The target is the LSM domain-containing protein of Hexamita inflata.

Target sequence: MPSNHDYLRNPQLQTYKNRECKIQLTNDLIVTGTISDYDTFMNVTVTNCTDSEGNTFQSAVIRGNSIVSIW

Starting nanobody binder, numbered sequentially along the chain: EVQLVESGGGLVQPGGSLRLSCAASGFTTSIYIMAWFRQAPGKEREGVSGIITGEGDTYYADSVKGRFTISSDNAKNTVYLQMNSLRPEDTAVYYCARVLIFTSPVIRPSWASYWGKGTLVTVSS

Predicted structure:
Amino acid sequence: MPSNHDYLRNPQLQTYKNRECKIQLTNDLIVTGTISDYDTFMNVTVTNCTDSEGNTFQSAVIRGNSIVSIW
Amino acid sequence: EVQLVESGGGLVQPGGSLRLSCAASGFTTSIYIMAWFRQAPGKEREGVSGIITGEGDTYYADSVKGRFTISSDNAKNTVYLQMNSLRPEDTAVYYCARVLIFTSPVIRPSWASYWGKGTLVTVSS
């Protein structure tokens, strides 16, 4: 995967902070949850999560290089 | 292209130790989540341990906590699983995987994006 995710570090991720979002991953899985934090390594912490297979979990870390899109 | 190659499996007596290695290629500049899974005969593949490389955050299934240690050497693009105090119920094919989601207490196979071919660990007297 090219490292073009470095531009997501600042204003775009801050826009999504503390909002319920859908996150599409590189294996086509979709996670719905609230983005509660992110860091300089492009870790995105998501809470109150549901994946598109119906599994639920309280929190998870997703690497920025695993994300296709957020909306 | 990402490739994952496991090694270090074999036959060992109960109470013994093995160290598994997972050599990754295609990852040169990013921090990623790696995990070990295992599949015993007649059972579903289950998450064993996971790590966020570079940061050192780790996860262990309850069944292996205190006996297994995951670690990474980012300079070698390699992740290790040190398995101590092995028991017959640890017998399984062990797979390394790149995983997209890191959480506790469980890492699910559906969260993997790439799989290795596996290495067999047999614990038997």

All structures and outcomes here are model-based predictions, and none has been tested experimentally.

Trial 1 made the changes I31V and Y32D in the binder's CDR1 loop. Neither old residue had reliable contacts, because the model could not settle on where the starting design sat. The variant ranked about the same. Its placement was just as uncertain, so the result said little about either position, and the start remained the working design.

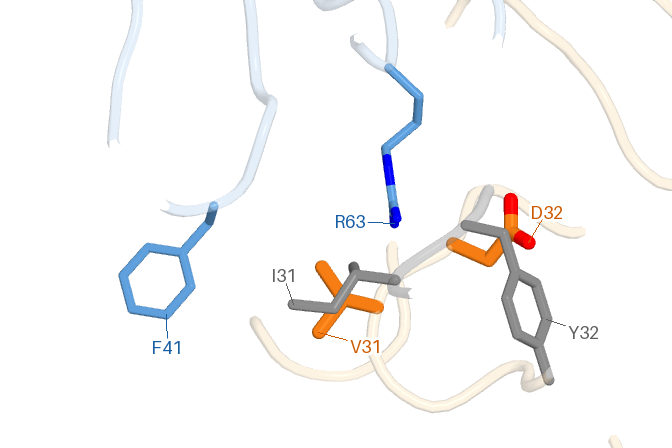
I31V and Y32D near target F41 and R63, with old side chains in gray, new ones in orange and target residues in blue. The close-ups each come from a single predicted structure, whose polar contacts are dashed; the discussion ignores those that don't recur across predictions.

Trial 2 turned to CDR3 with I101L and T103H, two more residues without dependable contacts. This design ranked lower and was dropped. It too lacked a settled position, leaving no contacts to explain the decline.

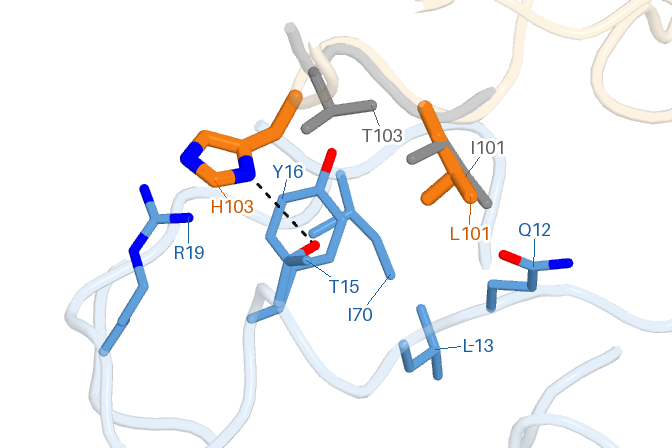
I101L and T103H with target Q12, L13, T15, Y16, R19 and I70, the old binder superimposed on the new pose.

Trial 3 changed a CDR3 proline, likewise without known partners, through P105E. By the model, the variant was far more likely to bind, and it became the working design. The binder now had a defined position, with E105 resting against target F57 and Q58 and hydrogen-bonding to the backbone of Q58. Glutamate can accept hydrogen bonds that a proline side chain cannot, which probably anchored the loop. Removing the rigid ring may also have helped the loop fit.

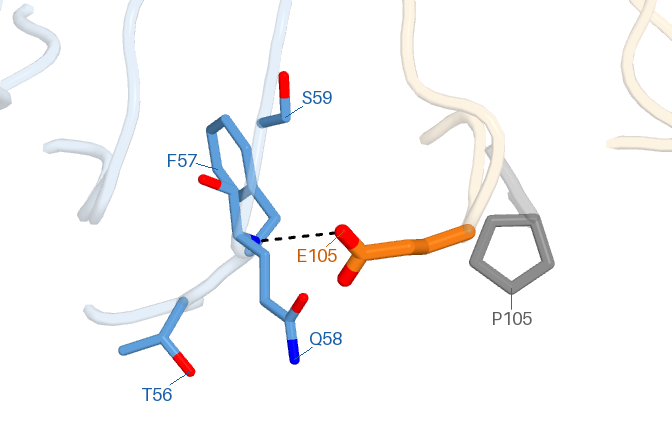
P105E beside target T56, F57, Q58 and S59.

Trial 4 combined R98N and W111N in CDR3. R98 had only grazed target N65, whereas W111 lay against target L29 and F57 and hydrogen-bonded to D51. The pair ranked far lower and was discarded. N98 had no lasting contact, and N111 merely brushed the tryptophan's former partners and target N27. Binder T103 gained a hydrogen bond to the backbone of target S59, while binder E55 lost one to target N43. Losing tryptophan, which offers both a broad nonpolar face and a hydrogen-bond donor, was the likelier cause, though it was not tested alone.

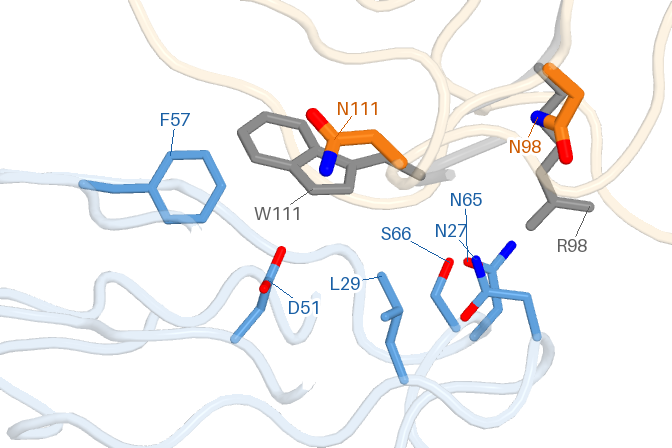
W111N and R98N among target N27, L29, D51, F57, N65 and S66.

In trial 5, the changes were I31T and I101K. In CDR1, I31 had leaned on target R63 and bonded to it through its own backbone; in CDR3, I101 had nestled against target L25, V31 and F57. The model judged the result much less likely to bind, and it was set aside. The binder could no longer be placed reliably. Putting a charged lysine into that hydrophobic patch was a plausible cause, but the change at 31 may have contributed.

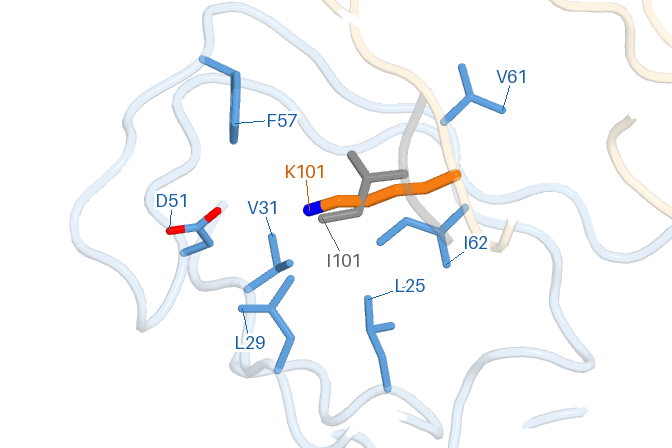
I101K with target L25, L29, V31, D51, F57, V61 and I62.

Trial 6 tested E55L in CDR2, where the glutamate hydrogen-bonded to target N43 but sat near the like charge of target D39. The ranking held about level, and the working design stayed. L55 only skimmed N43. Relief from charge repulsion may have offset the lost bond, or the position may simply have mattered little.

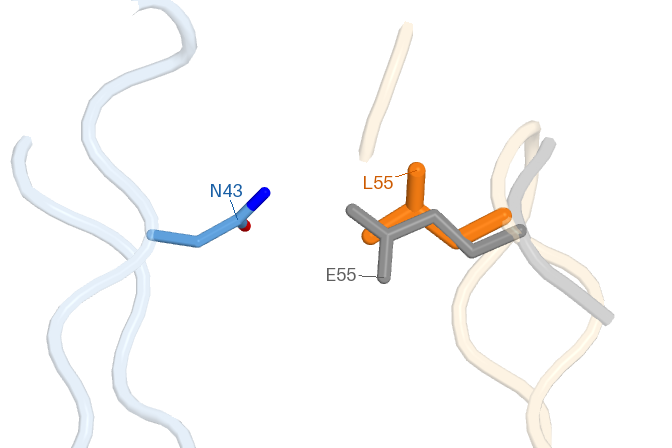
E55L next to target N43.

Trial 7 applied R108Q to a CDR3 arginine that rested on target N55. The variant was about as likely to bind, by the model, and was not adopted. Q108 rested on N55 too, suggesting that a fairly long polar side chain could serve here without a positive charge.

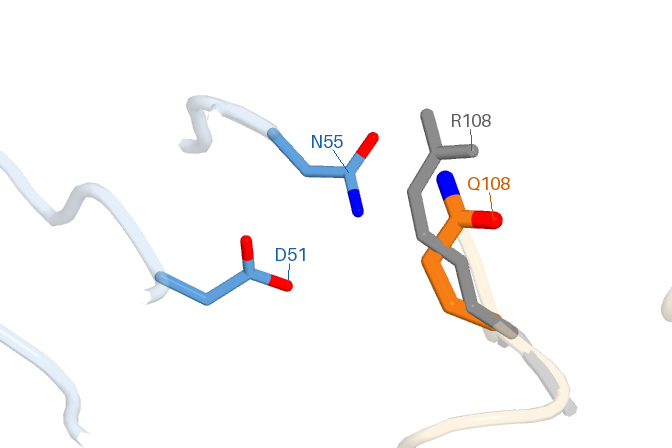
R108Q near target D51 and N55.

Trial 8 introduced L100Y in CDR3, where leucine fitted against target L25, N27 and S66. It ranked lower and was not kept. Y100 retained those neighbors and added a main-chain hydrogen bond with target R63. In the binder's CDR1, T29 gained a bond to R63 and Y32 met target N43 and V61, while binder E55 lost its bond to N43. The added contacts did not explain the decline, although the bulkier ring may have shifted the binder unfavorably.

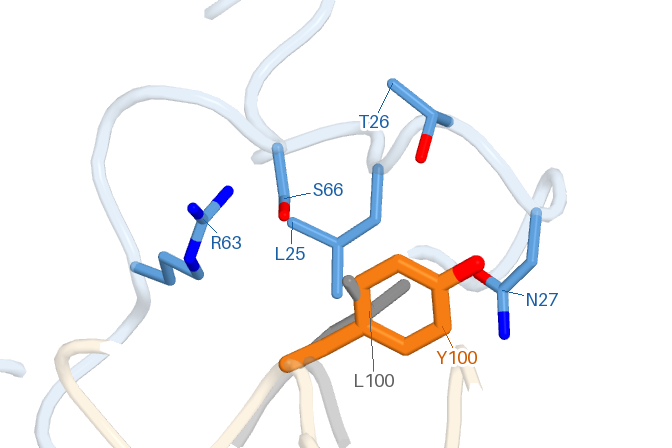
L100Y with target L25, T26, N27, R63 and S66.

Trial 9 paired T29H in CDR1 with L100F. T29 had just reached target N65, and L100 had the same partners as before. This variant was less likely to bind, by the model, and was also dropped. H29 lightly touched target R63 and N65. F100 behaved much like the tyrosine, keeping leucine's contacts and adding the main-chain bond with R63, and binder E55 again let go of target N43. The resemblance suggested that an aromatic ring suited position 100 less well than leucine, though T29H could have shared the blame.

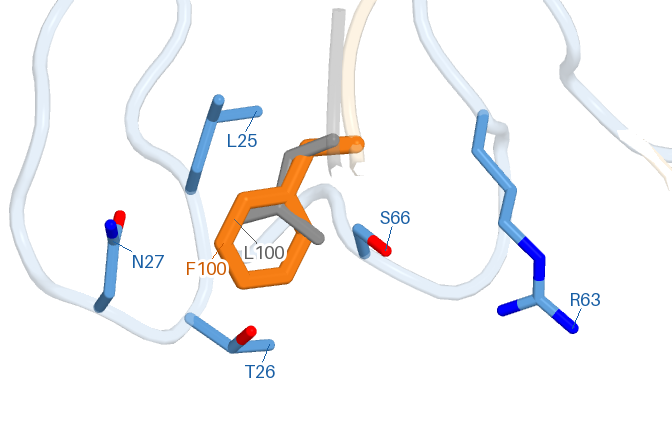
L100F with target L25, T26, N27, R63 and S66.

Trial 10 made the single CDR3 change F102K, at a residue whose backbone hydrogen-bonded to that of target V61. The design fell far down the ranking and was discarded. K102 preserved that bond, and binder E55 and T103 even gained contact with target F41 and S59, respectively. The contacts therefore gave no explanation. Perhaps the phenylalanine ring supported the loop's own shape, so that it mattered without gripping the target.

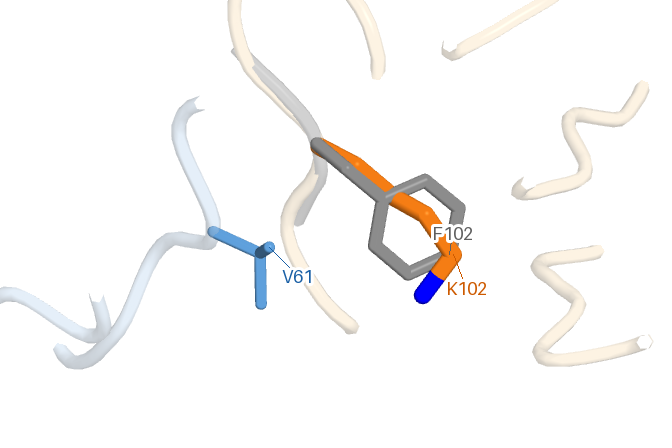
F102K beside target V61.

Trial 11 brought together L100P and F102L, replacing the leucine against target L25, N27 and S66 and the phenylalanine paired with target V61. The model rated binding much less likely, so neither change was retained. P100 no longer reached S66, L102 kept the backbone pairing, and a backbone bond to target N27 passed from binder S110 to W111. Proline restricts the main chain and lacks an amide hydrogen, so it may have distorted this stretch; losing the ring at 102 may have hurt as well.

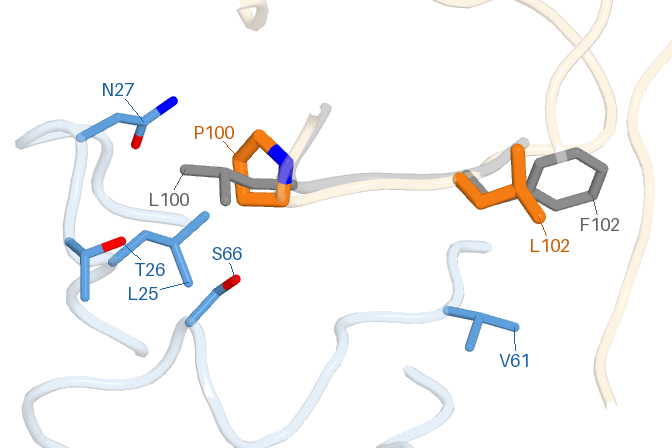
L100P and F102L with target L25, T26, N27, V61 and S66.

Trial 12 tried Y32W and R108G. Y32 had no persistent target contact in the working design, and R108 lay on target N55. The combination ranked far lower and was dropped. Neither new residue held on to the target. Glycine removed the contact that glutamine had preserved and may have loosened CDR3, but a cost from the larger ring at 32 could not be excluded.

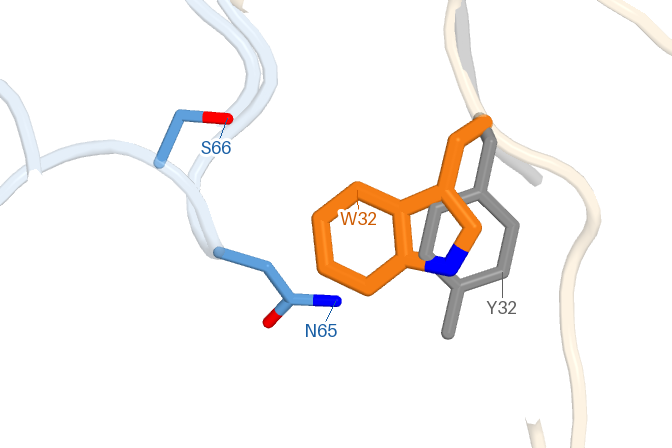
Y32W with target N65 and S66.

In trial 13, L100H and T103L altered the leucine against target L25, N27 and S66 and a threonine against target F57 and A60. By the model, this design was far less likely to bind, and it was abandoned. No reliable pose remained. A polar ring at 100 or a larger side chain at 103 could each have disturbed the fit of CDR3.

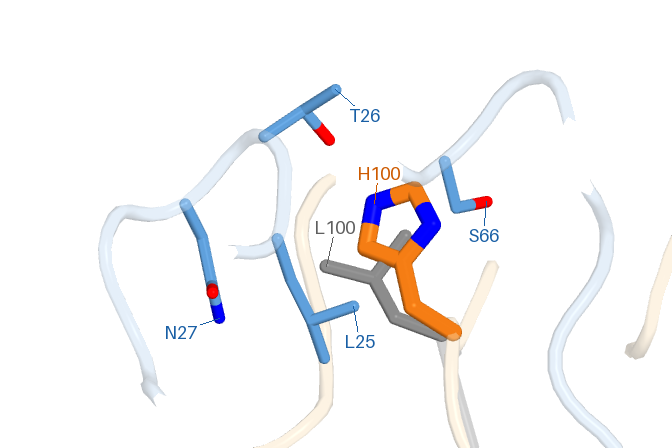
L100H with target L25, T26, N27 and S66, the variant superimposed on the earlier design's pose.

Trial 14 combined T103S with S113D, both in CDR3. T103 sat against target F57 and A60, while S113 had no regular partner. The variant ranked higher and became the working design. S103 traded the threonine's packing for a hydrogen bond to the backbone of target S59, D113 lightly touched target N27, and binder E55 lost its bond to target N43. Dropping a methyl group may have let the hydroxyl approach the target strand more easily, although this trial could not divide the credit between the changes.

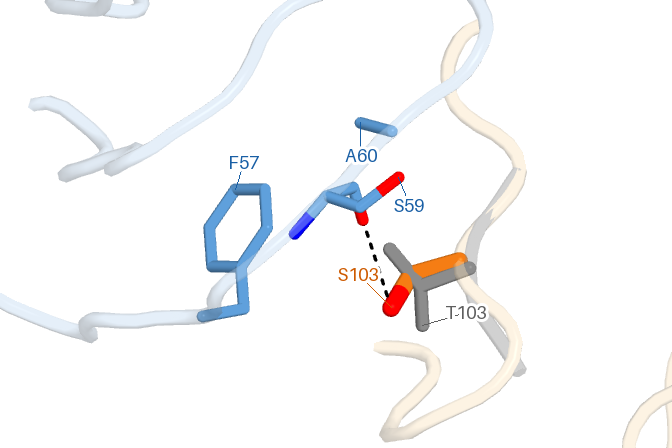
T103S beside target F57, S59 and A60.

Trial 15 made R98T and V99G near the start of CDR3, where neither residue now had a stable target contact. The model found this design more likely to bind, and both changes entered the working design. T98 grazed target R63, and the backbone of G99 hydrogen-bonded to it. Binder Y32 settled against target N43, V61 and R63, while binder L100 moved off target L25. Smaller side chains and one less positive charge may have made room for R63, but the two changes were not separated.

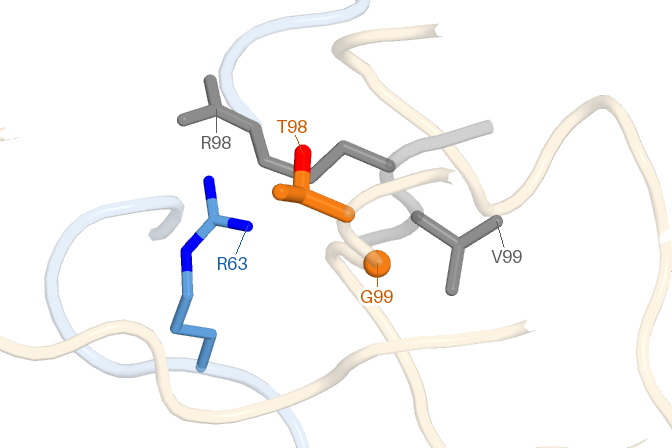
V99G and R98T near target R63.

Trial 16 tested Y32F and S103T. Y32 lay against target N43, V61 and R63, and S103 bonded to the backbone of target S59. The result ranked lower and was not carried forward. F32 kept the tyrosine's contacts, whereas T103 returned to target F57 and A60 and gave up the hydrogen bond. Together with trial 14, this pointed toward serine at 103, though the missing tyrosine hydroxyl might also have mattered.

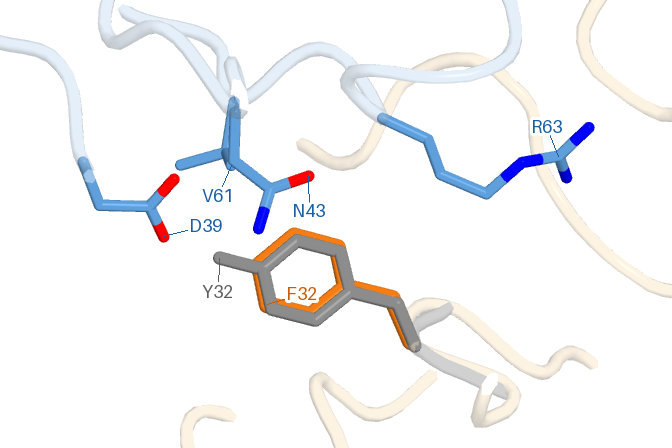
Y32F with target D39, N43, V61 and R63.

Trial 17 paired G99Y with R108T. G99 had its backbone bond to target R63, and R108 now hydrogen-bonded to target N55 as well as lying against it. Binding became less likely, by the model, and the pair was dropped. Y99 kept the backbone bond, but T108 hardly reached N55. In the binder's CDR1, Y32 lost all its target contacts, while T29 met target R63 and S30 met target F41 and bonded to N43. The new ring may have displaced Y32, and threonine was probably too short to replace arginine.

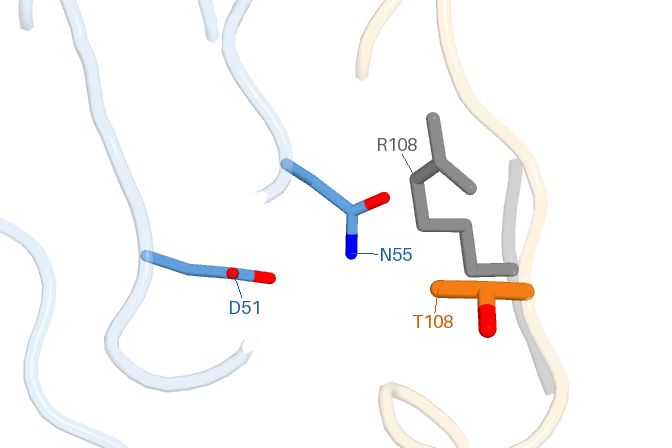
R108T near target D51 and N55.

Trial 18 applied L100F and F102R. L100 by now rested on target N27 and S66 and paired its backbone with R63, while F102 did likewise with target V61. The variant ranked far lower and was discarded. The model could no longer position it with confidence. This fitted the earlier declines with rings at 100 and with lysine at 102, and suggested that both original side chains helped hold the backbone in place.

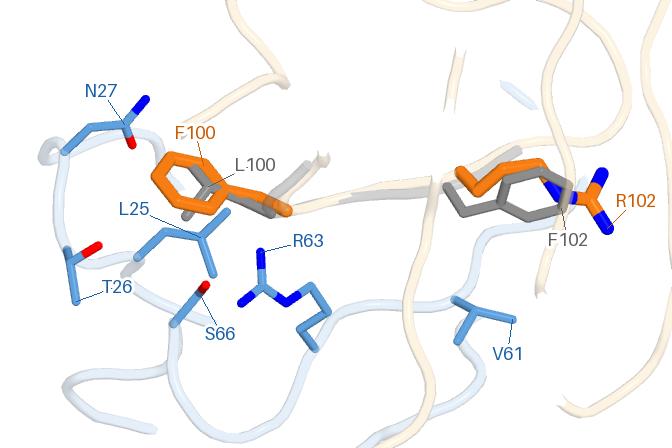
L100F and F102R with target L25, T26, N27, V61, R63 and S66.

Trial 19 made T29Q and E105L. T29 only brushed target N65, while E105 lay against target F57 and Q58 and hydrogen-bonded to the backbone of Q58 and S59. The design was much less likely to bind, by the model, and was not kept. Q29 gained a hydrogen bond to N65, but L105 had no lasting contact, and binder S103 lost its bond to S59. Leucine's failure to stand in suggested that the gain in trial 3 owed much to glutamate's hydrogen bonding, beyond the removal of proline.

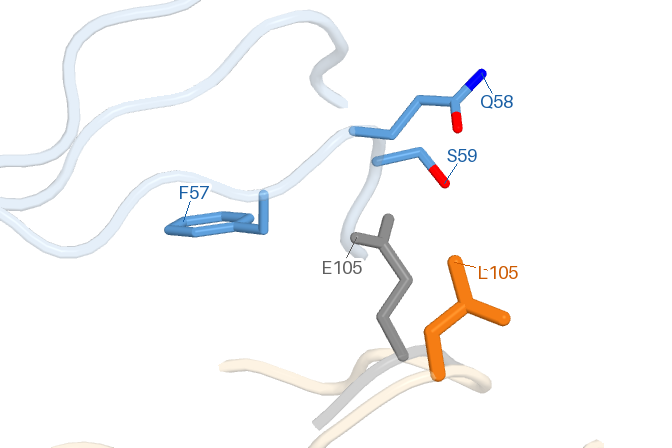
E105L beside target F57, Q58 and S59.

The best design was the one from trial 15, carrying R98T, V99G, T103S, E105 in place of P105, and S113D. It ranked far higher than the start and had a confidently predicted interface.

Final sequence: EVQLVESGGGLVQPGGSLRLSCAASGFTTSIYIMAWFRQAPGKEREGVSGIITGEGDTYYADSVKGRFTISSDNAKNTVYLQMNSLRPEDTAVYYCATGLIFSSEVIRPSWADYWGKGTLVTVSS

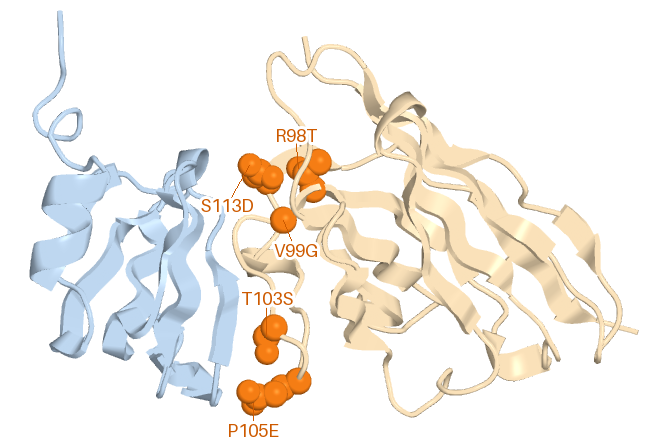
The whole final complex, with the target in pale blue, the binder in pale orange and side chains that differ from the start as orange spheres.

For this target, the predictions favor a CDR3 that runs along the stretch from F57 to R63 and hydrogen-bonds to its backbone. The clearest preference is for glutamate at binder position 105, reaching target Q58 and S59. A small serine at 103 appears to support it, and the main chains of binder L100 and F102 pair with target R63 and V61. Leucine at 100 and phenylalanine at 102 are worth keeping, since every variant that replaced either ranked lower.

Around that core, the predictions favor hydrophobic isoleucine at 101 against target L25, tryptophan at 111 against target F57 and D51, and a long polar side chain at 108 for target N55. Target R63 is best accommodated with small residues at binder 98 and 99. In the final model it is flanked by binder Y32 and I33 and forms a salt bridge with binder D113. Binder I52 also rests on target V61, and S110 bonds to target N27 and E53, though neither position was varied.

The predictions argue against aromatic rings at 100, positive charge at 102, and proline or leucine at 105. With less certainty, because the changes came in pairs, they also disfavor lysine at 101, bulk at 99 or 103, and short side chains at 108 or 111. Extra contacts alone were a poor guide, as several variants gained them and still ranked lower.